The target was an ATP-cone domain-containing protein from Candidatus Methanofastidiosa.

Target sequence: MTDVIKRDGRRERFDEEKLKASILAAAREAGVMSKRGVEDLIENVSATVIAFSRGKKEVETKTLKDMILTDLDRVEKRISEAWREFDRTKQ

Starting nanobody, numbered sequentially rather than by an antibody scheme: QVQLVESGGGLVQAGGSLRLSCAASGFTLRKRAVAWFRRAPGKEREFVAAISGIVGRLFYTDSVKGRFTISRDHAKNTVSLQMNSLRPEDTAVYYCATHRPGSSGFYWGQGTRVTVSA

The predicted pose of the binder on its target:
Amino acid sequence: MTDVIKRDGRRERFDEEKLKASILAAAREAGVMSKRGVEDLIENVSATVIAFSRGKKEVETKTLKDMILTDLDRVEKRISEAWREFDRTKQ
Amino acid sequence: QVQLVESGGGLVQAGGSLRLSCAASGFTLRKRAVAWFRRAPGKEREFVAAISGIVGRLFYTDSVKGRFTISRDHAKNTVSLQMNSLRPEDTAVYYCATHRPGSSGFYWGQGTRVTVSA
């Protein structure tokens, strides 16, 4: 069982569907949902983070986010840019 | 029908090397994230290394960085873990796994035992 340590120090249970939903929301914000293969992309980018998290008691949100953004930067930068912009406006 | 099979485990002295292999049958590892985990006696299974599905990025737990190398061979449908400079604390059963799409589950291998003697 893996917990996620939020940026404010709170602990949450790692939720794979919540992770995928966050990437999907960034894809919607970026306007790329009509692009072929976007859903497969989200699934594949998520799988590494899910495996990495599965063998740990806890992971920081920052670590998981950095893993996802790095992959997206290389395969669909519009999603990673939208995600980074959301984070900036949320601060 | 879907199987992952680990091989390459054994007994080795500290400082030695082993190469583990994870072979898939019934499905392809192409574009799949694949990870190695290990379980030492009396401990929980822990993450060791992973290779991402699309980009092929490599991830390692801190205690194995610089000593272990994960790699993929698409032609053989395998993923390997080269383990160098082995230490007694690396003693464990090693498992390979891949995420099952659309679920929280994993396909797991049966494990291969690695014993590192002082």
């Amino acid at each position: 069982m893996t917990d996620v340590i939020k940026r404010d120090g709170r602990r949450e249970r790692f939720d794979e569907e919540k992770l995928k939903a966050s990437i999907l929301a960034a894809a919607r914000e970026a306007g790329v949902m009509s692009k072929r293969g976007v859903e497969d992309l989200i699934e594949n980018v998520s799988a590494t983070v899910i495996a990495f998290s599965r063998g740990k008691k806890e992971v920081e949100t920052k670590t998981l986010k950095d893993m996802i953004l790095t992959d997206l930067d290389r395969v669909e930068k519009r999603i990673s840019e939208a995600w980074r912009e959301f984070d900036r406006t949320k601060q | 029908q879907v199987q992952l099979v680990e091989s390459g485990g054994g007994l080795v002295q500290a400082g030695g090397s082993l190469r583990l292999s994870c072979a898939a049958s019934g499905f392809t590892l192409r574009k799949r994230a694949v990870a190695w985990f290990r379980r030492a006696p009396g401990k929980e299974r822990e993450f060791v290394a992973a290779i991402s599905g699309i980009v092929g990025r490599l991830f390692y737990t801190d205690s194995v960085k610089g000593r272990f190398t994960i790699s993929r061979d698409h032609a053989k449908n395998t993923v390997s873990l080269q383990m160098n400079s082995l230490r007694p604390e690396d003693t464990a059963v090693y498992y390979c796994a891949t995420h099952r799409p659309g679920s929280s589950g994993f396909y797991w291998g049966q494990g291969t035992r690695v014993t590192v003697s002082a």

Every structure and every verdict on binding here came from a prediction of the interface, and none from a measurement.

## Round 1: Position 106

We begin in the binder's CDR3, with F to Y at position 106. The phenylalanine lay against target I50, A51 and R54. Computed binding went down sharply, and the starting design remained the parent. The model could not place the variant reliably, so we can only infer that this largely nonpolar patch had no room or partner for a hydroxyl.

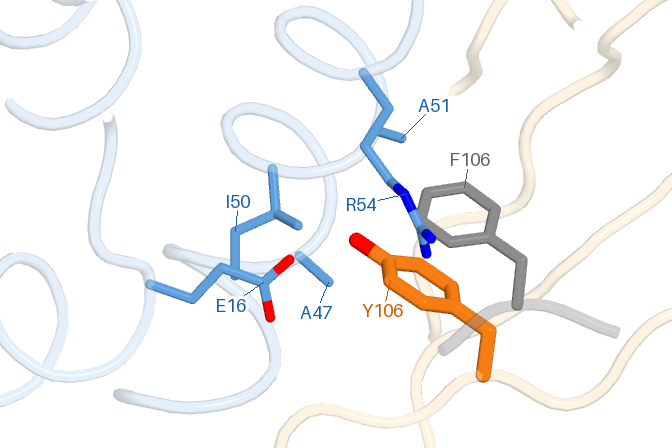
F to Y at position 106, with the old side chain gray, the new one orange, and target E16, A47, I50, A51 and R54 blue. These views use one predicted model apiece and draw its polar contacts as dashes; the description keeps to bonds found in a majority of the models.

## Round 2: Position 31

Next came K to N at position 31, in CDR1, where the lysine only grazed target N44. The calculation was indifferent, and the parent stayed. Asparagine grazed the same residue, suggesting that this side chain contributed little.

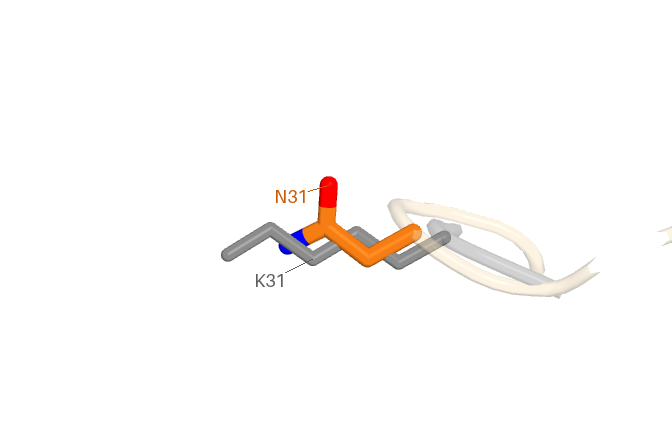
K to N at position 31, with no target residue near enough to draw.

## Round 3: Positions 55 and 104

Two mutations arrived together: V to T at position 55, in CDR2, and S to T at position 104, in CDR3. The valine rested on target D71 and R74, while the serine's backbone hydrogen-bonded to target R54. The pair was favored by the calculation and became the parent.

Binder T55 kept the valine's contacts, reached target T70 and hydrogen-bonded to D71, plausibly because a hydroxyl suits a carboxylate better than a methyl does. Binder T104 merely brushed target K20. Elsewhere, binder R32, A33 and S52 gained polar links to target D40, N44 and D71, respectively. Neither mutation could be credited alone.

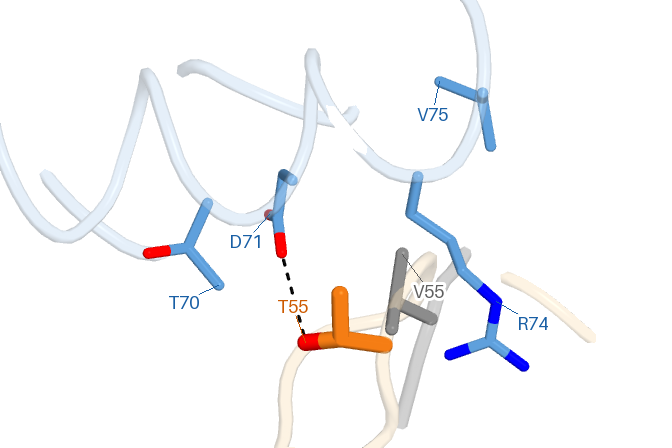
V to T at position 55, beside target T70, D71, R74 and V75.

## Round 4: Position 99

In CDR3, H to Q at position 99 replaced a ring that sat against target A47. By the model, this variant was less likely to bind. Glutamine kept that contact and even hydrogen-bonded to the A47 backbone, but the links from binder R32 and A33 to target D40 and N44 disappeared. Those losses may have outweighed the local gain.

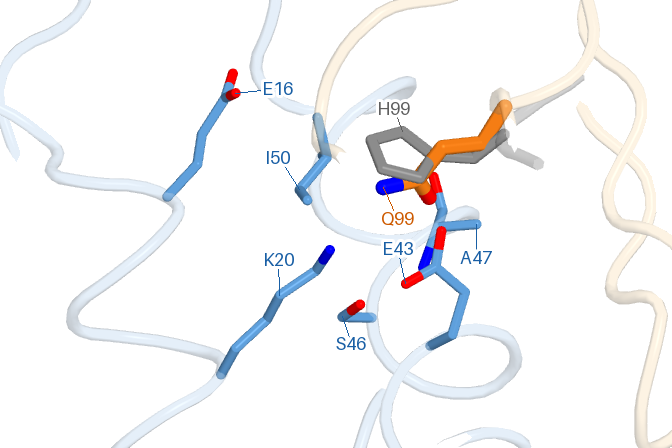
H to Q at position 99, among target residues including E43, A47 and I50.

## Round 5: Position 106

Now consider F to D at position 106, which put a charge where the binder's ring met target I50, A51 and R54. Computed binding went down. Aspartate formed a salt bridge with R54 but gave up the ring's packing, and several CDR1 contacts went too. The charge pair apparently repaid only part of the loss.

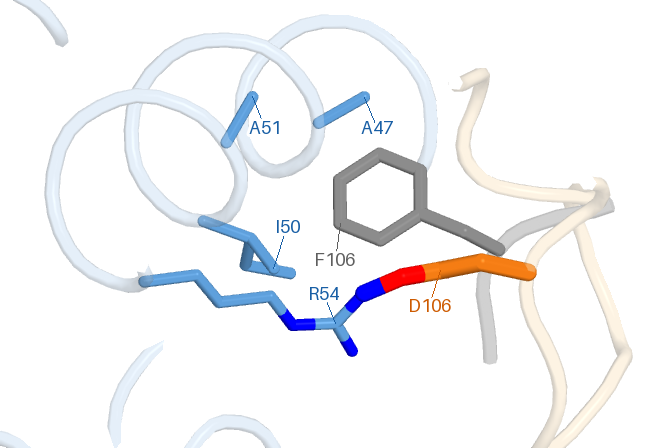
F to D at position 106, facing target A47, I50, A51 and R54.

## Round 6: Positions 32 and 104

This round combined R to Q at position 32, in CDR1, with T to D at position 104. The arginine had a salt bridge to target D40, and the threonine lightly touched target K20. The calculation disfavored the pair. Neither new residue held a steady contact with the target. Removing the positive charge near D40 was a plausible cost, though the two effects were not separated.

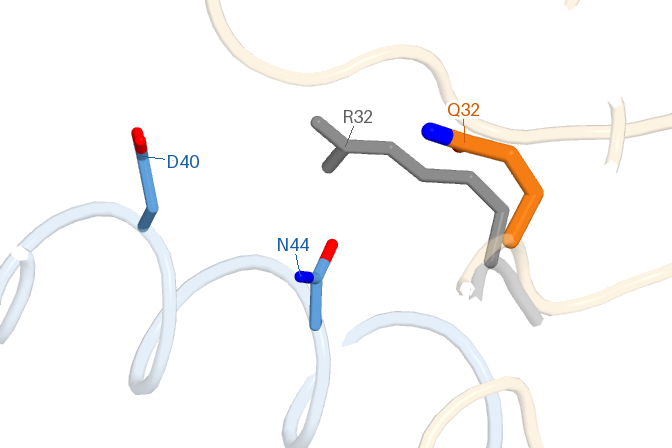
R to Q at position 32, near target D40 and N44.

## Round 7: Positions 57 and 101

Here we had R to Y at position 57, in CDR2, and P to K at position 101, in CDR3. The arginine formed a salt bridge with target D66 and both touched and hydrogen-bonded to T70; the proline hardly reached target D40. Together, the mutations lowered computed binding.

Binder Y57 lay against target T70 and R74 without the arginine's polar bonds, while binder K101 took over from R32 as the partner of target D40. This round alone could not tell us which mutation was responsible.

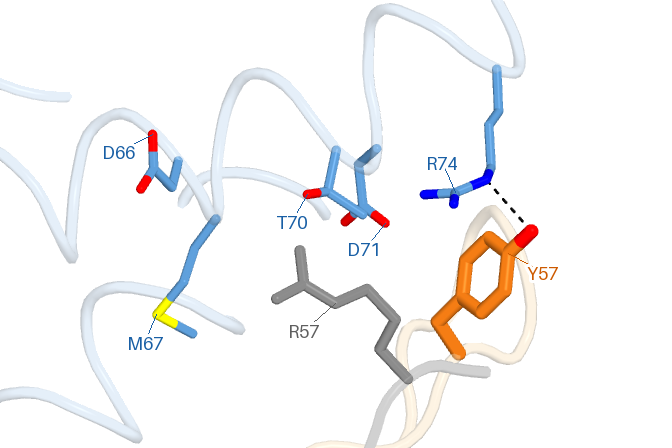
R to Y at position 57, with target D66, M67, T70, D71 and R74.

## Round 8: Position 52

In CDR2, S to K at position 52 replaced a small residue that hydrogen-bonded to target D71. The variant was strongly disfavored by the calculation, and no dependable arrangement of the complex emerged. Lysine can pair with aspartate, but its long chain probably did not fit here.

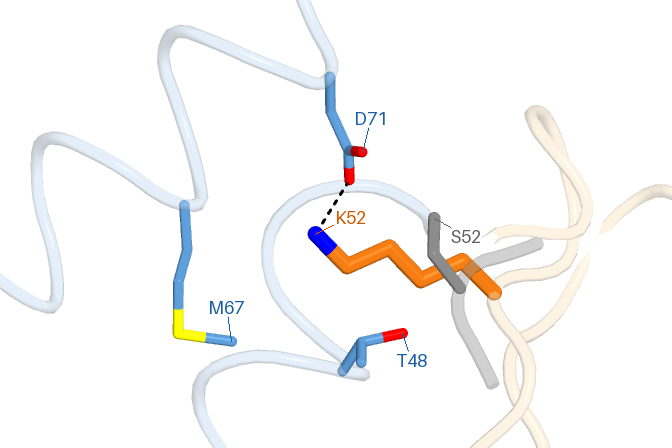
S to K at position 52, beside target T48, M67 and D71.

## Round 9: Position 52

What about S to R at position 52, exchanging that same partner of target D71 for arginine? Computed binding fell steeply. The model again failed to settle on a pose, consistent with a space too tight for a long, charged side chain.

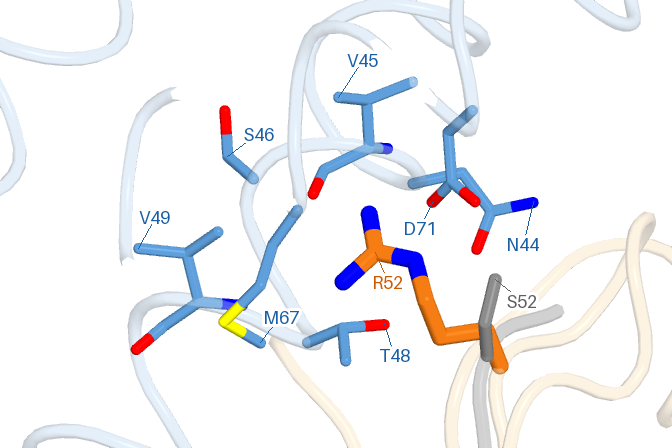
S to R at position 52, laid onto the parent's pose, among target residues including N44, T48, M67 and D71.

## Round 10: Positions 57 and 59

Both mutations lay in CDR2: R to K at position 57 and F to H at position 59. The arginine engaged target D66 and T70, and the phenylalanine covered target T48, F52 and M67. The model judged this variant less likely to bind.

Lysine still touched T70 but lost the salt bridge and hydrogen bond, while histidine kept F52 and M67 but let go of T48. Either the missing polar bonds or the smaller, more polar ring could have mattered.

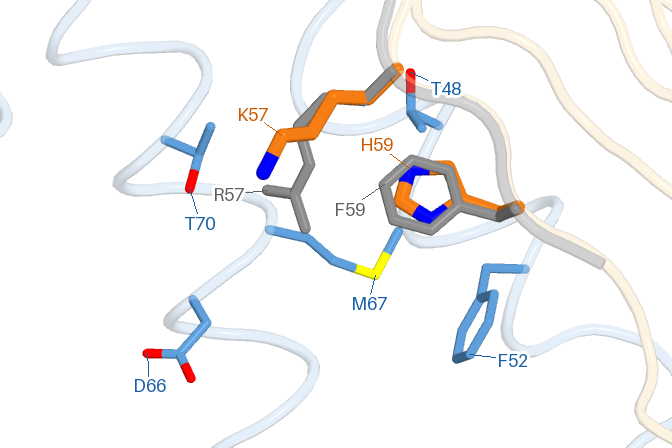
R to K at position 57 and F to H at position 59, with target T48, F52, D66, M67 and T70.

## Round 11: Position 99

With H to N at position 99, a short amide replaced the histidine resting on target A47. Computed binding was essentially unchanged, and the parent was retained. Asparagine kept the A47 contact, while gains and losses elsewhere seemed to balance. Perhaps it fitted the loop more easily than the longer glutamine.

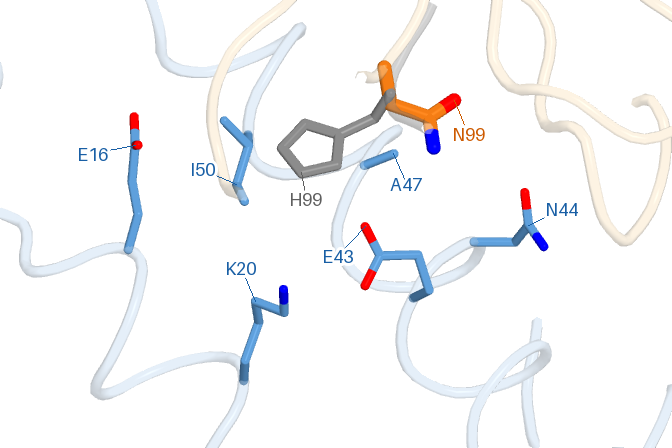
H to N at position 99, among target residues including E43, N44, A47 and I50.

## Round 12: Position 100

Next door, R to G at position 100 removed a CDR3 side chain that had no lasting contact with the target. The mutation was disfavored by the calculation. Glycine made none either, so local contacts did not explain the result. A more flexible loop may have unsettled its neighbors, since binder R32 and A33 lost their polar links to the target.

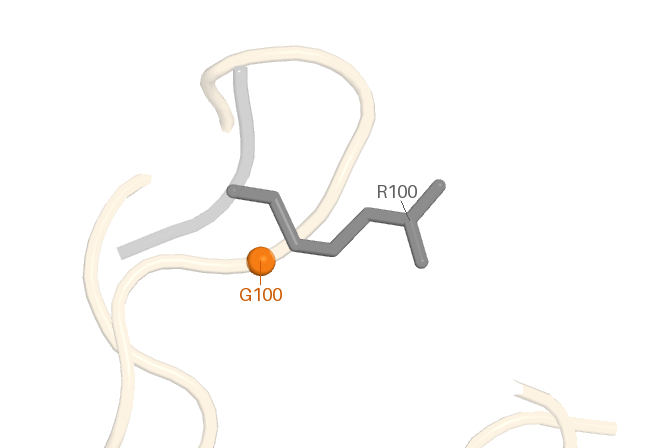
R to G at position 100, with no target residue close enough to show.

## Round 13: Positions 33 and 55

This round paired A to Y at position 33, in CDR1, with T to G at position 55. The alanine nestled against target A47 and T48, its backbone hydrogen-bonded to N44; the threonine touched target T70, D71 and R74 and hydrogen-bonded to D71. By the model, binding became far less likely.

No trustworthy pose remained. Tyrosine may have crowded the target helix, and glycine removed a bonding hydroxyl, but we could not divide the blame.

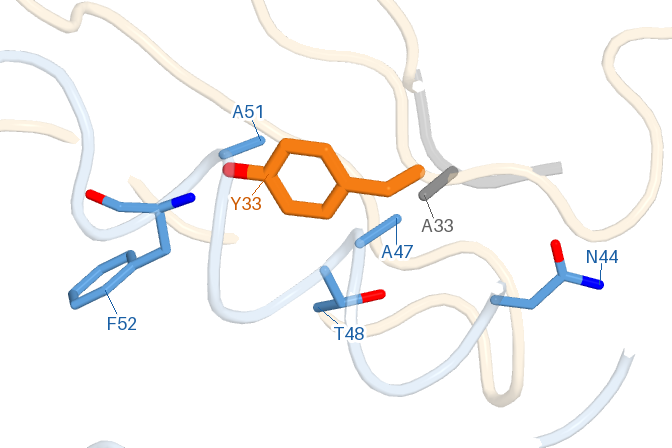
A to Y at position 33, facing target N44, A47, T48, A51 and F52.

## Round 14: Positions 52 and 53

Two CDR2 neighbors changed: S to R at position 52 and G to S at position 53. The serine hydrogen-bonded to target D71, and the glycine skimmed target N44 and T48. Computed binding dropped a long way, leaving the binder's placement uncertain. Arginine alone had done likewise, so we learned only that the second mutation did not rescue it.

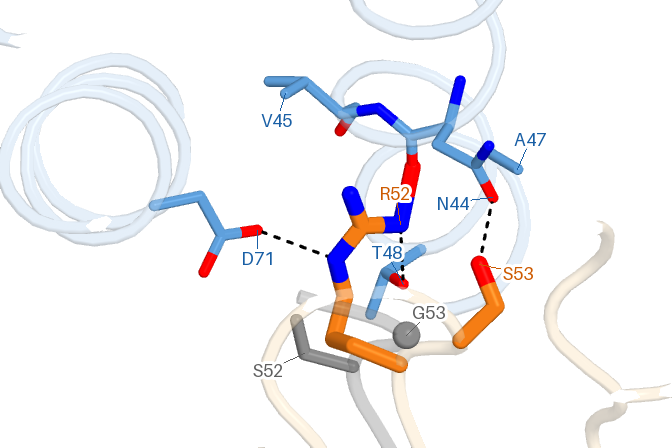
S to R at position 52 and G to S at position 53, with target N44, V45, A47, T48 and D71.

## Round 15: Position 106

With F to V at position 106, the binder residue facing target I50, A51 and R54 stayed hydrophobic but became smaller. The calculation heavily disfavored it and gave no reliable complex. Valine probably could not span the patch. Taken with tyrosine and aspartate, this suggested that both the size and the nonpolar character of phenylalanine mattered.

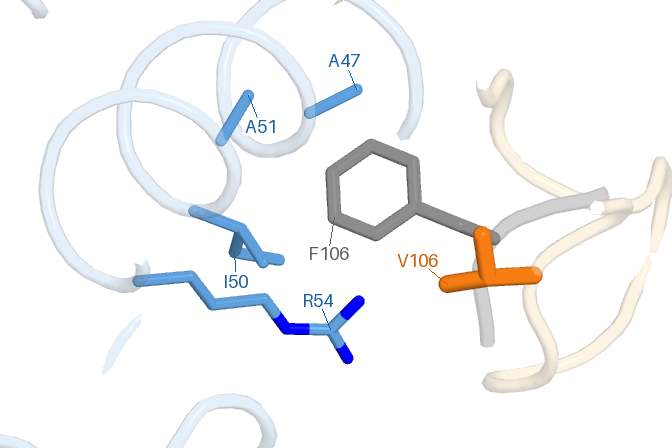
F to V at position 106, beside target A47, I50, A51 and R54.

## Round 16: Position 101

Then came P to K at position 101 by itself, replacing the proline that just brushed target D40. Computed binding went up substantially, and this variant became the parent.

Lysine formed a salt bridge with D40, in place of binder R32, and lay along target E43. Binder G53 also gained a backbone hydrogen bond to target N44. A flexible, positive side chain seemed well suited to this acidic patch. Looking back, that pointed to the tyrosine at position 57 as the liability in round 7.

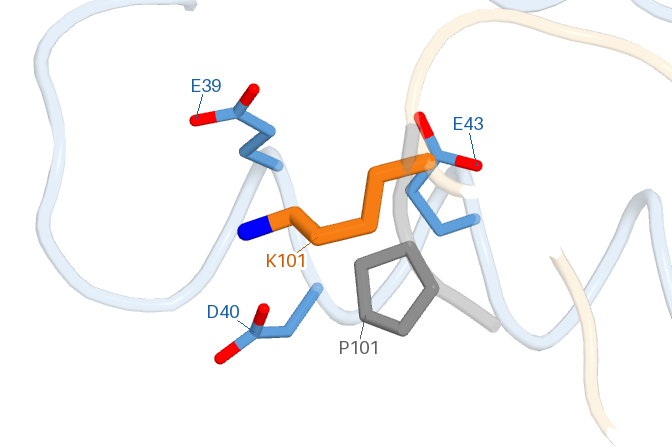
P to K at position 101, near target E39, D40 and E43.

## Round 17: Position 52

On this parent, S to N at position 52 replaced a serine that now only grazed target N44, T48 and D71. The model found the variant more likely to bind, and it was carried forward. Asparagine pressed against N44 and hydrogen-bonded to D71. It was probably long enough to reach both, yet compact enough to fit where lysine and arginine had not.

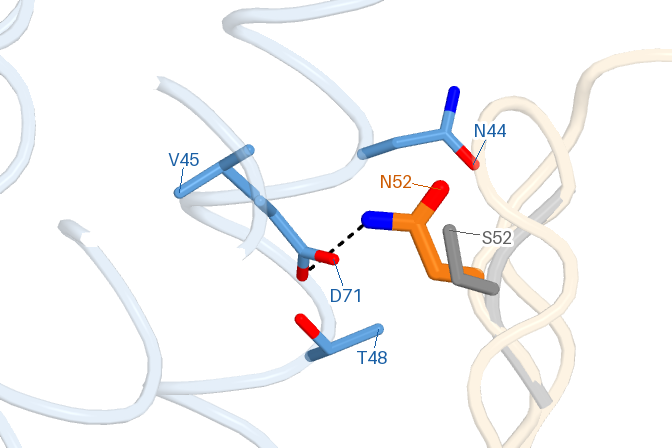
S to N at position 52, with target N44, V45, T48 and D71.

## Round 18: Position 102

In CDR3, G to K at position 102 added a side chain to a residue whose backbone hydrogen-bonded to target E43. Computed binding held about level, so the parent stayed. Lysine preserved that bond but formed no salt bridge, suggesting that the backbone did the work here.

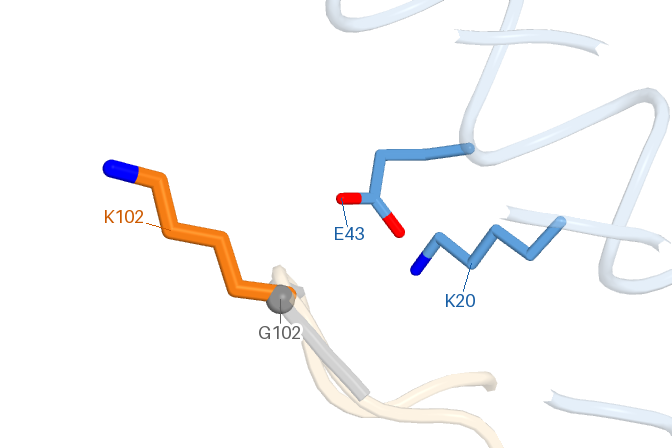
G to K at position 102, beside target K20 and E43.

## The overall best design

The best design came from round 17, with predicted binding far above that of the start. It carried S to N at position 52, V to T at position 55, P to K at position 101 and S to T at position 104.

Final sequence: QVQLVESGGGLVQAGGSLRLSCAASGFTLRKRAVAWFRRAPGKEREFVAAINGITGRLFYTDSVKGRFTISRDHAKNTVSLQMNSLRPEDTAVYYCATHRKGSTGFYWGQGTRVTVSA

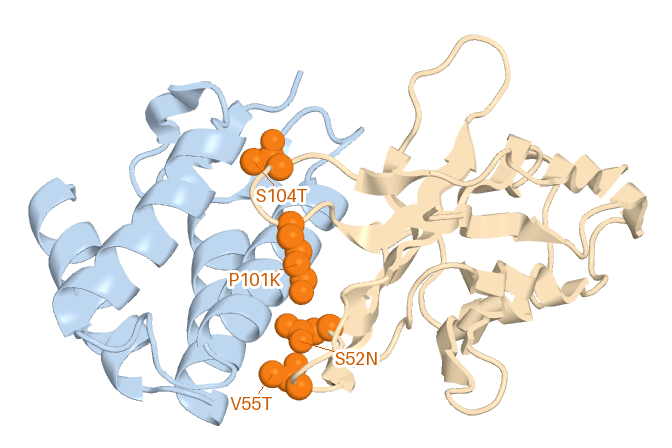
The whole final complex, with the target pale blue, the binder pale orange and the side chains that differ from the start as orange spheres.

So what did this target want from a binder? The predictions favored phenylalanine at position 106, over target I50, A51 and R54, and lysine at 101, beside target D40 and E43. Around target D71, they favored compact hydrogen-bonding residues, asparagine at 52 and threonine at 55, alongside arginine at 57. The case for threonine at 55 rested on paired mutations, as did that for threonine at 104, which ended up against target E16, E17 and I50.

In the final model, binder F47 and F59 supplied further aromatic packing, and the backbones of binder K31, A33 and G53 hydrogen-bonded to target N44. That close approach argued for keeping 33 and 53 small.

The predictions disfavored long, positive side chains at binder position 52, every replacement tried at 106, glutamine at 99 and glycine at 100, as well as both variants that gave up arginine at 57. A complementary charge appeared to help only where it had room and displaced no important packing.